The target is a nucleotidyltransferase family protein from Methanosarcinales.

Target sequence: MKNLQDIRTDLSFMKDHEVVVFGSYASKRADKRSDIDIAVITREKDRNRCMEIWKEILGKAPATYDIKIFELLPLHIKASLIQNYEVVFGNRLDISEYFYNFRKLWNDMKYRFKENQFQSTKEKIMALERYRRSPRRYRV

Starting binder sequence: MTIKERFKEIFEKFEETGDDDEYFDNVVELVKEYPPDDPELNKMGHAYLAYYLEGDIEAQKKFIEAEN

Co-folded model of the target and the binder:
Amino acid sequence: MKNLQDIRTDLSFMKDHEVVVFGSYASKRADKRSDIDIAVITREKDRNRCMEIWKEILGKAPATYDIKIFELLPLHIKASLIQNYEVVFGNRLDISEYFYNFRKLWNDMKYRFKENQFQSTKEKIMALERYRRSPRRYRV
Amino acid sequence: MTIKERFKEIFEKFEETGDDDEYFDNVVELVKEYPPDDPELNKMGHAYLAYYLEGDIEAQKKFIEAEN
């Protein structure tokens, strides 16, 4: 099993990016056969730009690493990641601050969309769609 | 052309691409086409929302594979 310093060495081509390790490695449930889940934080809102960054990075990483872009991850994976990760590259406080804003969004969404608030799942899904599009959800 | 068959296509595309925003958008477009009291739509919606809000990854497969 590789330690954090080994990961930093293997992924040194990404040292100027904000990078975390998450998943089974960060939760200490990984074994020698597990891929190591790596997330690159791009701070990009444009999906196409994120995909370009991912493709550039993917070709350079050893096969043991599963490289993902944080901003493209499913919401529940993002939520799990921000509760249990280790910083590979980047400033710990800057990363924590960025994750804090997402955590607030996630918690607000979960509270607003409690299971019994809607008469149908269609209405719940449509309300989620409106919530995701609302600029008032965040004032930054 | 059942709700289950349509959802299976959307789910399989998500498994291929990993694009959660596209997945959500495709589910939104599907639910728009049916009345809110459609029982199969509600079963699909529960499975998708268990994944989306709670991280229950298996709920979607159980819906696709389930007998009605």

All structures and outcomes here come from a structural model, so they are plausible predictions that no experiment has checked.

## Round 1: Position 52

What does Y52->V do in the binder's third helix?

Result: The calculation favors it, and it becomes the parent sequence. Tyrosine touches target L75 and L128 and hydrogen-bonds to R132. Valine keeps L128 and makes a backbone hydrogen bond to target W106. Binder Y51 takes over the contact with L75, which may compensate for the missing ring.

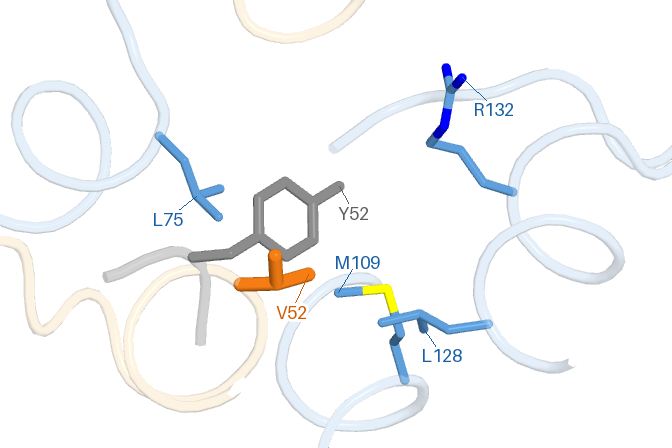
Y52->V, with the old side chain gray, the new one orange, and target L75, M109, L128 and R132 blue. Dashes in these pictures mark polar contacts in a single prediction; only those that persist from model to model count as bonds in the text.

## Round 2: Helices 1 and 3

How does F14->Y + Y48->R + L53->I + E54->D fare?

Result: It is strongly disfavored. In the parent sequence, these positions reach target P74, I125, F113 and L128 and form salt bridges with K110 and K114. The model cannot place the variant reliably, so there are no new contacts to explain the drop.

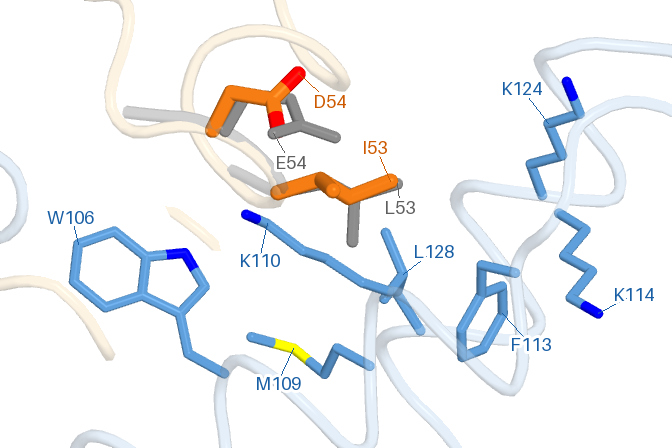
L53->I + E54->D beside target K110, F113, K114 and L128.

## Round 3: Positions 15, 31 and 60

What follows from E15->Q + V31->A + Q60->M, each in a different helix?

Result: The design is predicted to bind much worse. Binder V31 rests against target K122 and I125, whereas alanine offers only a backbone hydrogen bond to K122. Positions 15 and 60 have no lasting target contact before or after, and this round alone cannot apportion the loss.

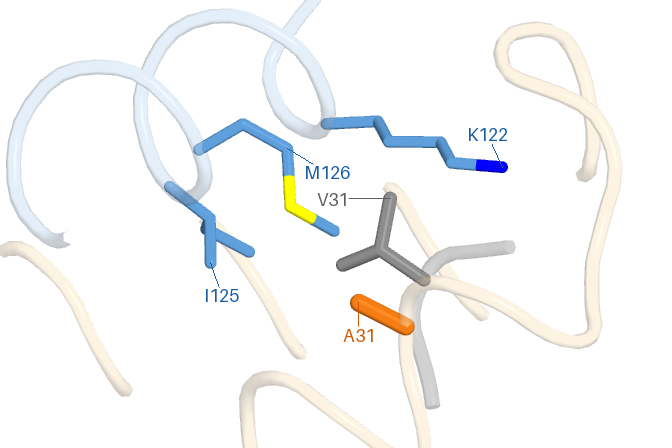
V31->A near target K122, I125 and M126.

## Round 4: Position 24

What happens with F24->L in the second helix?

Result: The predicted effect is negative. Leucine retains phenylalanine's contact with target R132 and adds L128 and E129. However, binder F14 leaves target P74, binder V28 leaves M126, and binder D20 loses its hydrogen bond to the L75 backbone. These losses may outweigh the local gain.

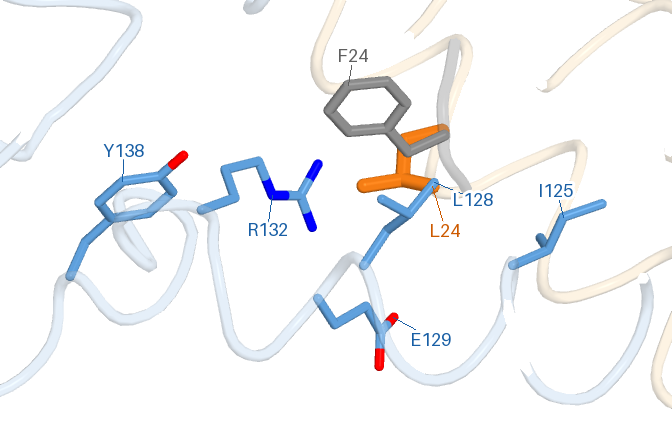
F24->L with target L128, E129 and R132.

## Round 5: Positions 31, 53 and 63

How does the model respond to V31->A + L53->F + F63->Y?

Result: The calculation strongly disfavors the set. At binder position 53, phenylalanine keeps target K110 and F113 and trades L128 for W106. Binder A31 still reaches target I125, while position 63 stays off the interface. The hydrogen bond from binder Y51 to target L75 disappears, but no single substitution can be blamed.

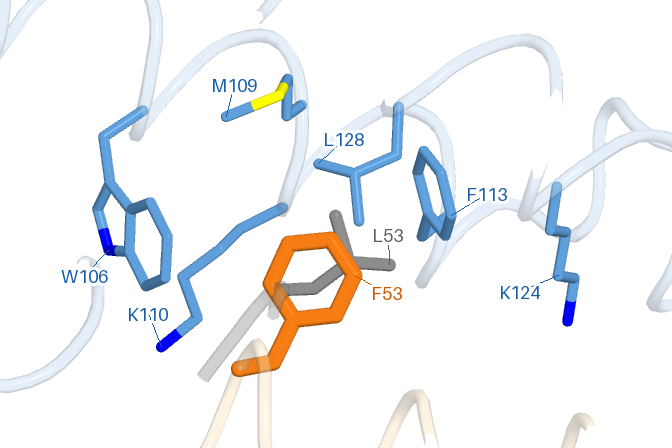
L53->F among target W106, K110, F113 and L128.

## Round 6: Positions 14, 21, 54 and 57

What comes of F14->Y + D21->E + E54->R + I57->Y, one in each helix?

Result: Predicted binding is far worse. The tyrosines preserve contacts with target P74 and H76, but the salt bridges move. Binder position 21 switches from target R132 to R139, and position 54 from K110 and K114 to E115. Putting a positive charge near those two lysines is one possible cost.

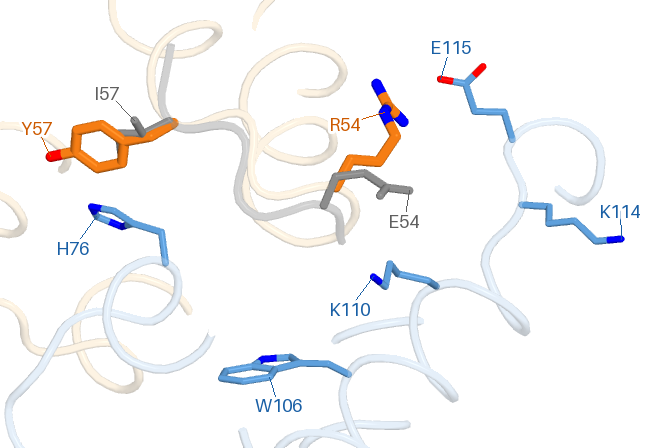
E54->R + I57->Y with target H76, K110, K114 and E115.

## Round 7: Position 46

What is the effect of H46->N in the third helix?

Result: The predicted effect is strongly negative. Histidine lies against target T121, and the smaller asparagine hydrogen-bonds to it instead. Meanwhile binder N42 loses its own bond to T121, and contacts with target P74 and L75 drop away. The new bond may merely replace an existing one.

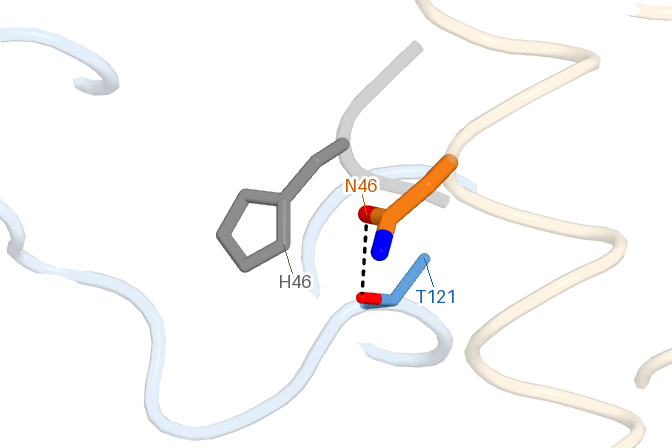
H46->N next to target T121.

## Round 8: Positions 24, 46 and 52

Where does F24->M + H46->A + V52->F lead?

Result: It is heavily disfavored by the calculation. Binder M24 adds target L128 to its R132 contact, and F52 keeps L128 but lacks valine's backbone bond to W106. Binder A46 hardly reaches target T121. Given round 7, losing the histidine is a reasonable suspect, though it is not isolated here.

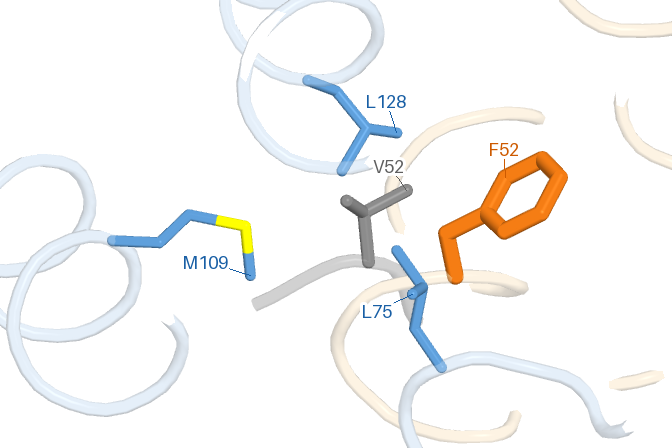
V52->F facing target L75, M109 and L128.

## Round 9: Position 28

How does V28->R play out in the second helix?

Result: The variant is predicted to bind far worse. Valine sits against target M126 and E129. Arginine keeps M126 and forms a salt bridge with E129, but also brings its positive charge close to target R132. Repulsion or added bulk may cost more than the bridge returns.

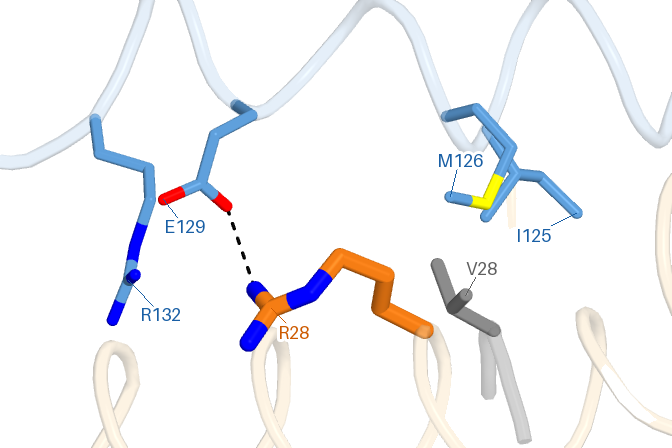
V28->R alongside target M126, E129 and R132.

## Round 10: Position 31

What does V31->A do by itself?

Result: The prediction is essentially unchanged, and the parent sequence stays. A backbone hydrogen bond to target K122 replaces valine's packing against K122 and I125. This suggests that the losses in rounds 3 and 5 involve the accompanying substitutions, alone or together with alanine.

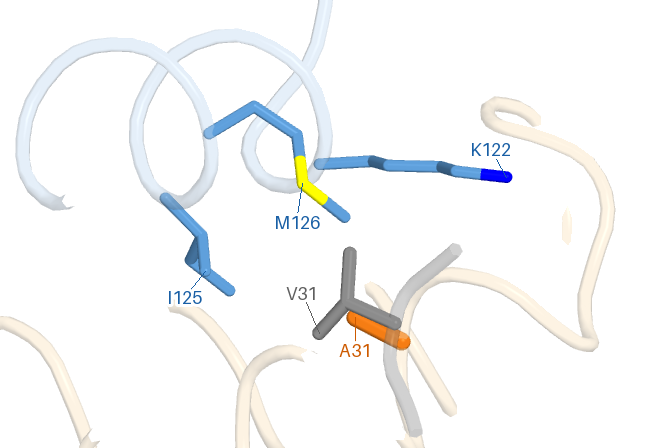
V31->A beside target K122, I125 and M126.

## Round 11: Positions 31, 33, 53 and 54

What about V31->A + E33->D + L53->F + E54->D?

Result: The calculation disfavors it. Binder F53 spreads across target W106, M109, K110 and F113, but the shorter D54 loses glutamate's salt bridges to K110 and K114. Binder A31 touches target I125, and position 33 remains uninvolved. The missing bridges may contribute, as may binder L49 parting from I125.

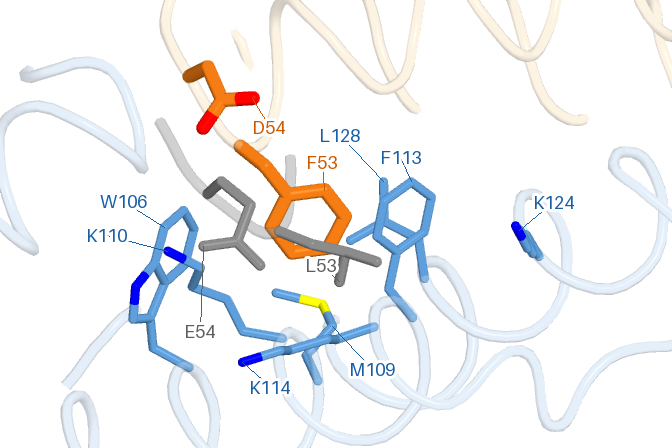
L53->F + E54->D with target W106, M109, K110, F113 and K114.

## Round 12: Position 65

How does E65->A in the fourth helix compare?

Result: The predicted effect is about neutral, and the substitution is not carried forward. Neither glutamate nor alanine makes a persistent contact with the target, which fits the outcome.

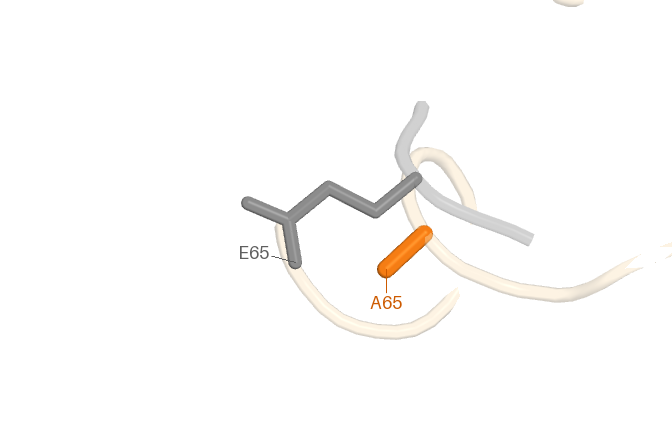
E65->A, with no target residue near enough to draw.

## Round 13: Positions 31, 34, 52 and 53

What does the model make of V31->Y + Y34->N + V52->Y + L53->H?

Result: Binding is predicted to be much worse. Binder Y31 adds target M126, and Y52 adds L75 and M109, but loop position 34 loses its backbone bond to target K122. Binder H53 hydrogen-bonds to target K124 while giving up leucine's contacts with F113 and L128. A polar ring may suit this greasy patch poorly, although the other substitutions cloud the comparison.

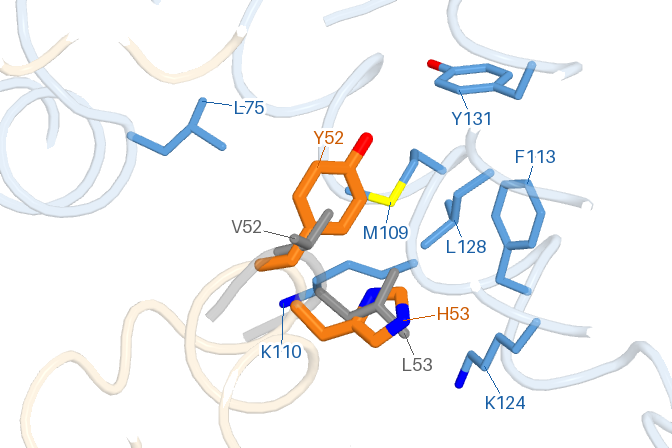
L53->H + V52->Y among target L75, M109, K110, F113, K124 and L128.

## Round 14: Positions 24, 49, 53 and 54

How does F24->L + L49->F + L53->F + E54->D turn out?

Result: The predicted effect is positive, and all four enter the parent sequence. Binder F49 keeps leucine's contacts with target K124 and I125 and extends to F113 and L128. One helical turn away, binder F53 covers target W106, M109, K110 and F113. Binder L24 touches target L128 and R132, while D54 again lacks the lysine salt bridges.

The two rings plausibly fill this largely hydrophobic surface together, with F49 covering the L128 contact that position 53 gives up. L49->F is the only substitution not tried earlier, but it is not tested alone, so the gain belongs to the set.

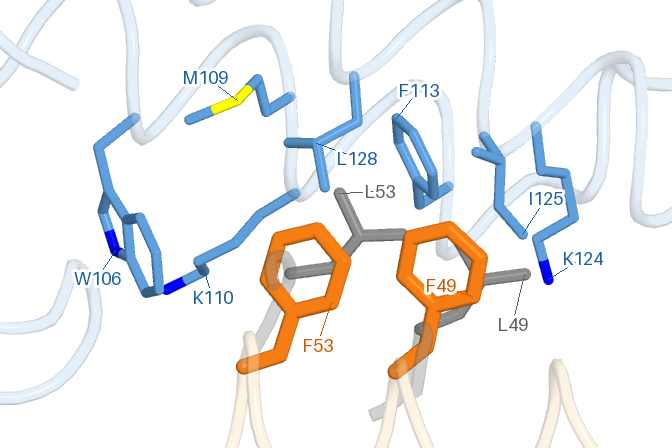
L53->F + L49->F against target W106, M109, F113, K124, I125 and L128.

## Round 15: Position 28 again

What changes with V28->M?

Result: It is predicted to bind worse. In the current parent sequence, valine touches target I125 and M126, whereas methionine reaches only M126. Binder D19 also stops resting against target R47. Together with round 9, this suggests that a compact side chain fits here better than a long, flexible one.

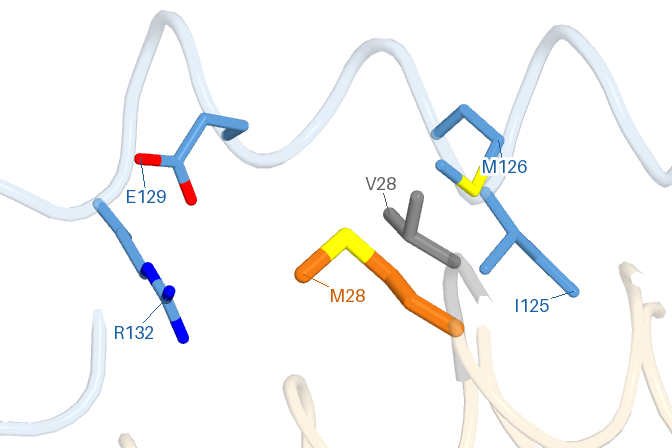
V28->M near target I125, M126, E129 and R132.

## Round 16: Positions 4, 24 and 52

What is the outcome of K4->R + L24->F + V52->Y?

Result: The calculation favors the trio, which gives the new parent sequence. Binder F24 adds target E129 to L128 and R132. Binder Y52 keeps L128, gains target L75 and M109, and hydrogen-bonds to R132. Position 4, in the first helix, stays off the interface, while binder D54 gains a salt bridge to target K114.

Two of these substitutions restore starting residues. Since valine is favored over tyrosine in round 1, the preference at position 52 may depend on neighbors such as binder F49 and F53, though this round does not separate the effects.

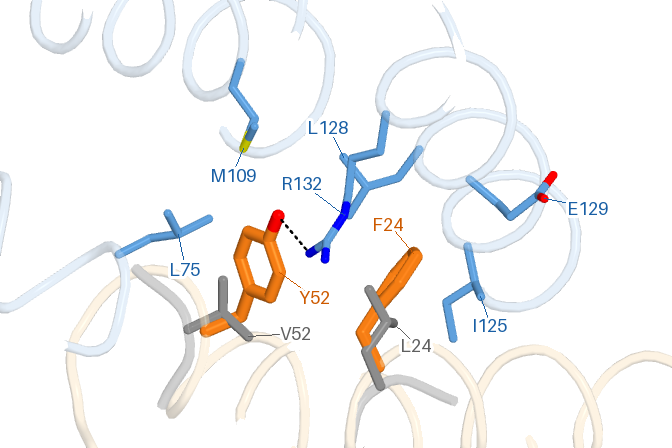
V52->Y + L24->F with target L75, M109, L128, E129 and R132.

## Round 17: Positions 28, 31, 49 and 51

What does V28->K + V31->A + F49->Y + Y51->F produce?

Result: The predicted effect is strongly negative. In the parent sequence, these positions meet target H76 and the helix from K122 to E129. The variant has no dependable modelled arrangement, so its contacts offer no explanation. Lysine at binder position 28 does echo the long, positive side chain disfavored in round 9.

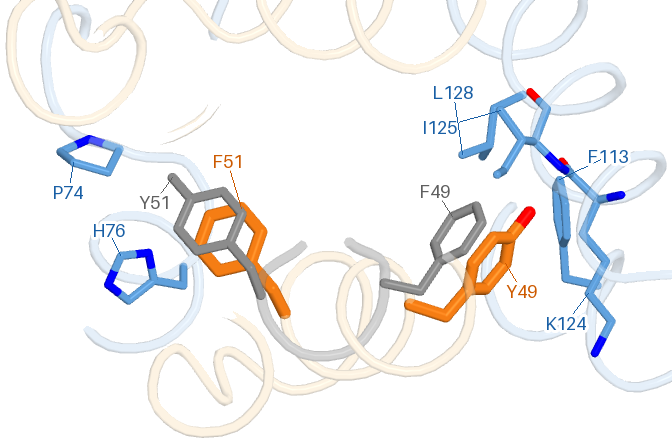
F49->Y + Y51->F near target H76, F113, K124, I125 and L128.

## The final design

The best design comes from round 16: MTIRERFKEIFEKFEETGDDDEYFDNVVELVKEYPPDDPELNKMGHAYFAYYFDGDIEAQKKFIEAEN

It differs from the start by K4->R + L49->F + L53->F + E54->D. It is predicted to bind far better than the starting binder, and the model is confident in its interface.

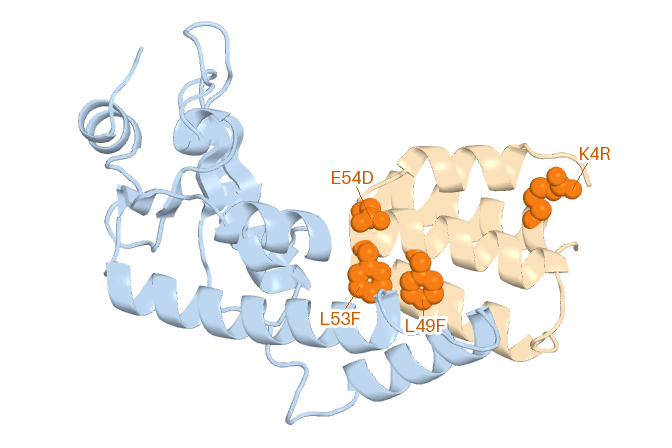
The final complex, with the target pale blue, the binder pale orange, and side chains that differ from the start as orange spheres.

## What this target wants

The predictions favor an aromatic face on the binder's third helix. Binder F49 lies against target K124, I125 and L128, and binder F53 covers target W106, M109, K110, F113 and K114. Binder Y52 spans target L75, M109 and L128 and hydrogen-bonds to R132, while binder Y51 meets target H76. These rings are favored in combination: both variants with F53 but without F49 are disfavored.

On the second helix, the model prefers phenylalanine at 24, against target L128, E129 and R132, and compact valine at 28, against M126 and E129. Binder position 31 tolerates alanine as a lone substitution, as does position 65 outside the interface.

Around this core, the favored design pairs binder D19, D21 and D54 with target R47, R132 and K114, respectively. Binder N42 hydrogen-bonds to target T121, and binder positions 31, 32 and 34 make backbone hydrogen bonds to target K122.

The predictions argue against long side chains at binder position 28 and against replacing binder H46, even though it has no steady target contact in the final model. More tentatively, since the evidence comes from combined substitutions, they discourage a polar residue at 53 and a positive charge at 54.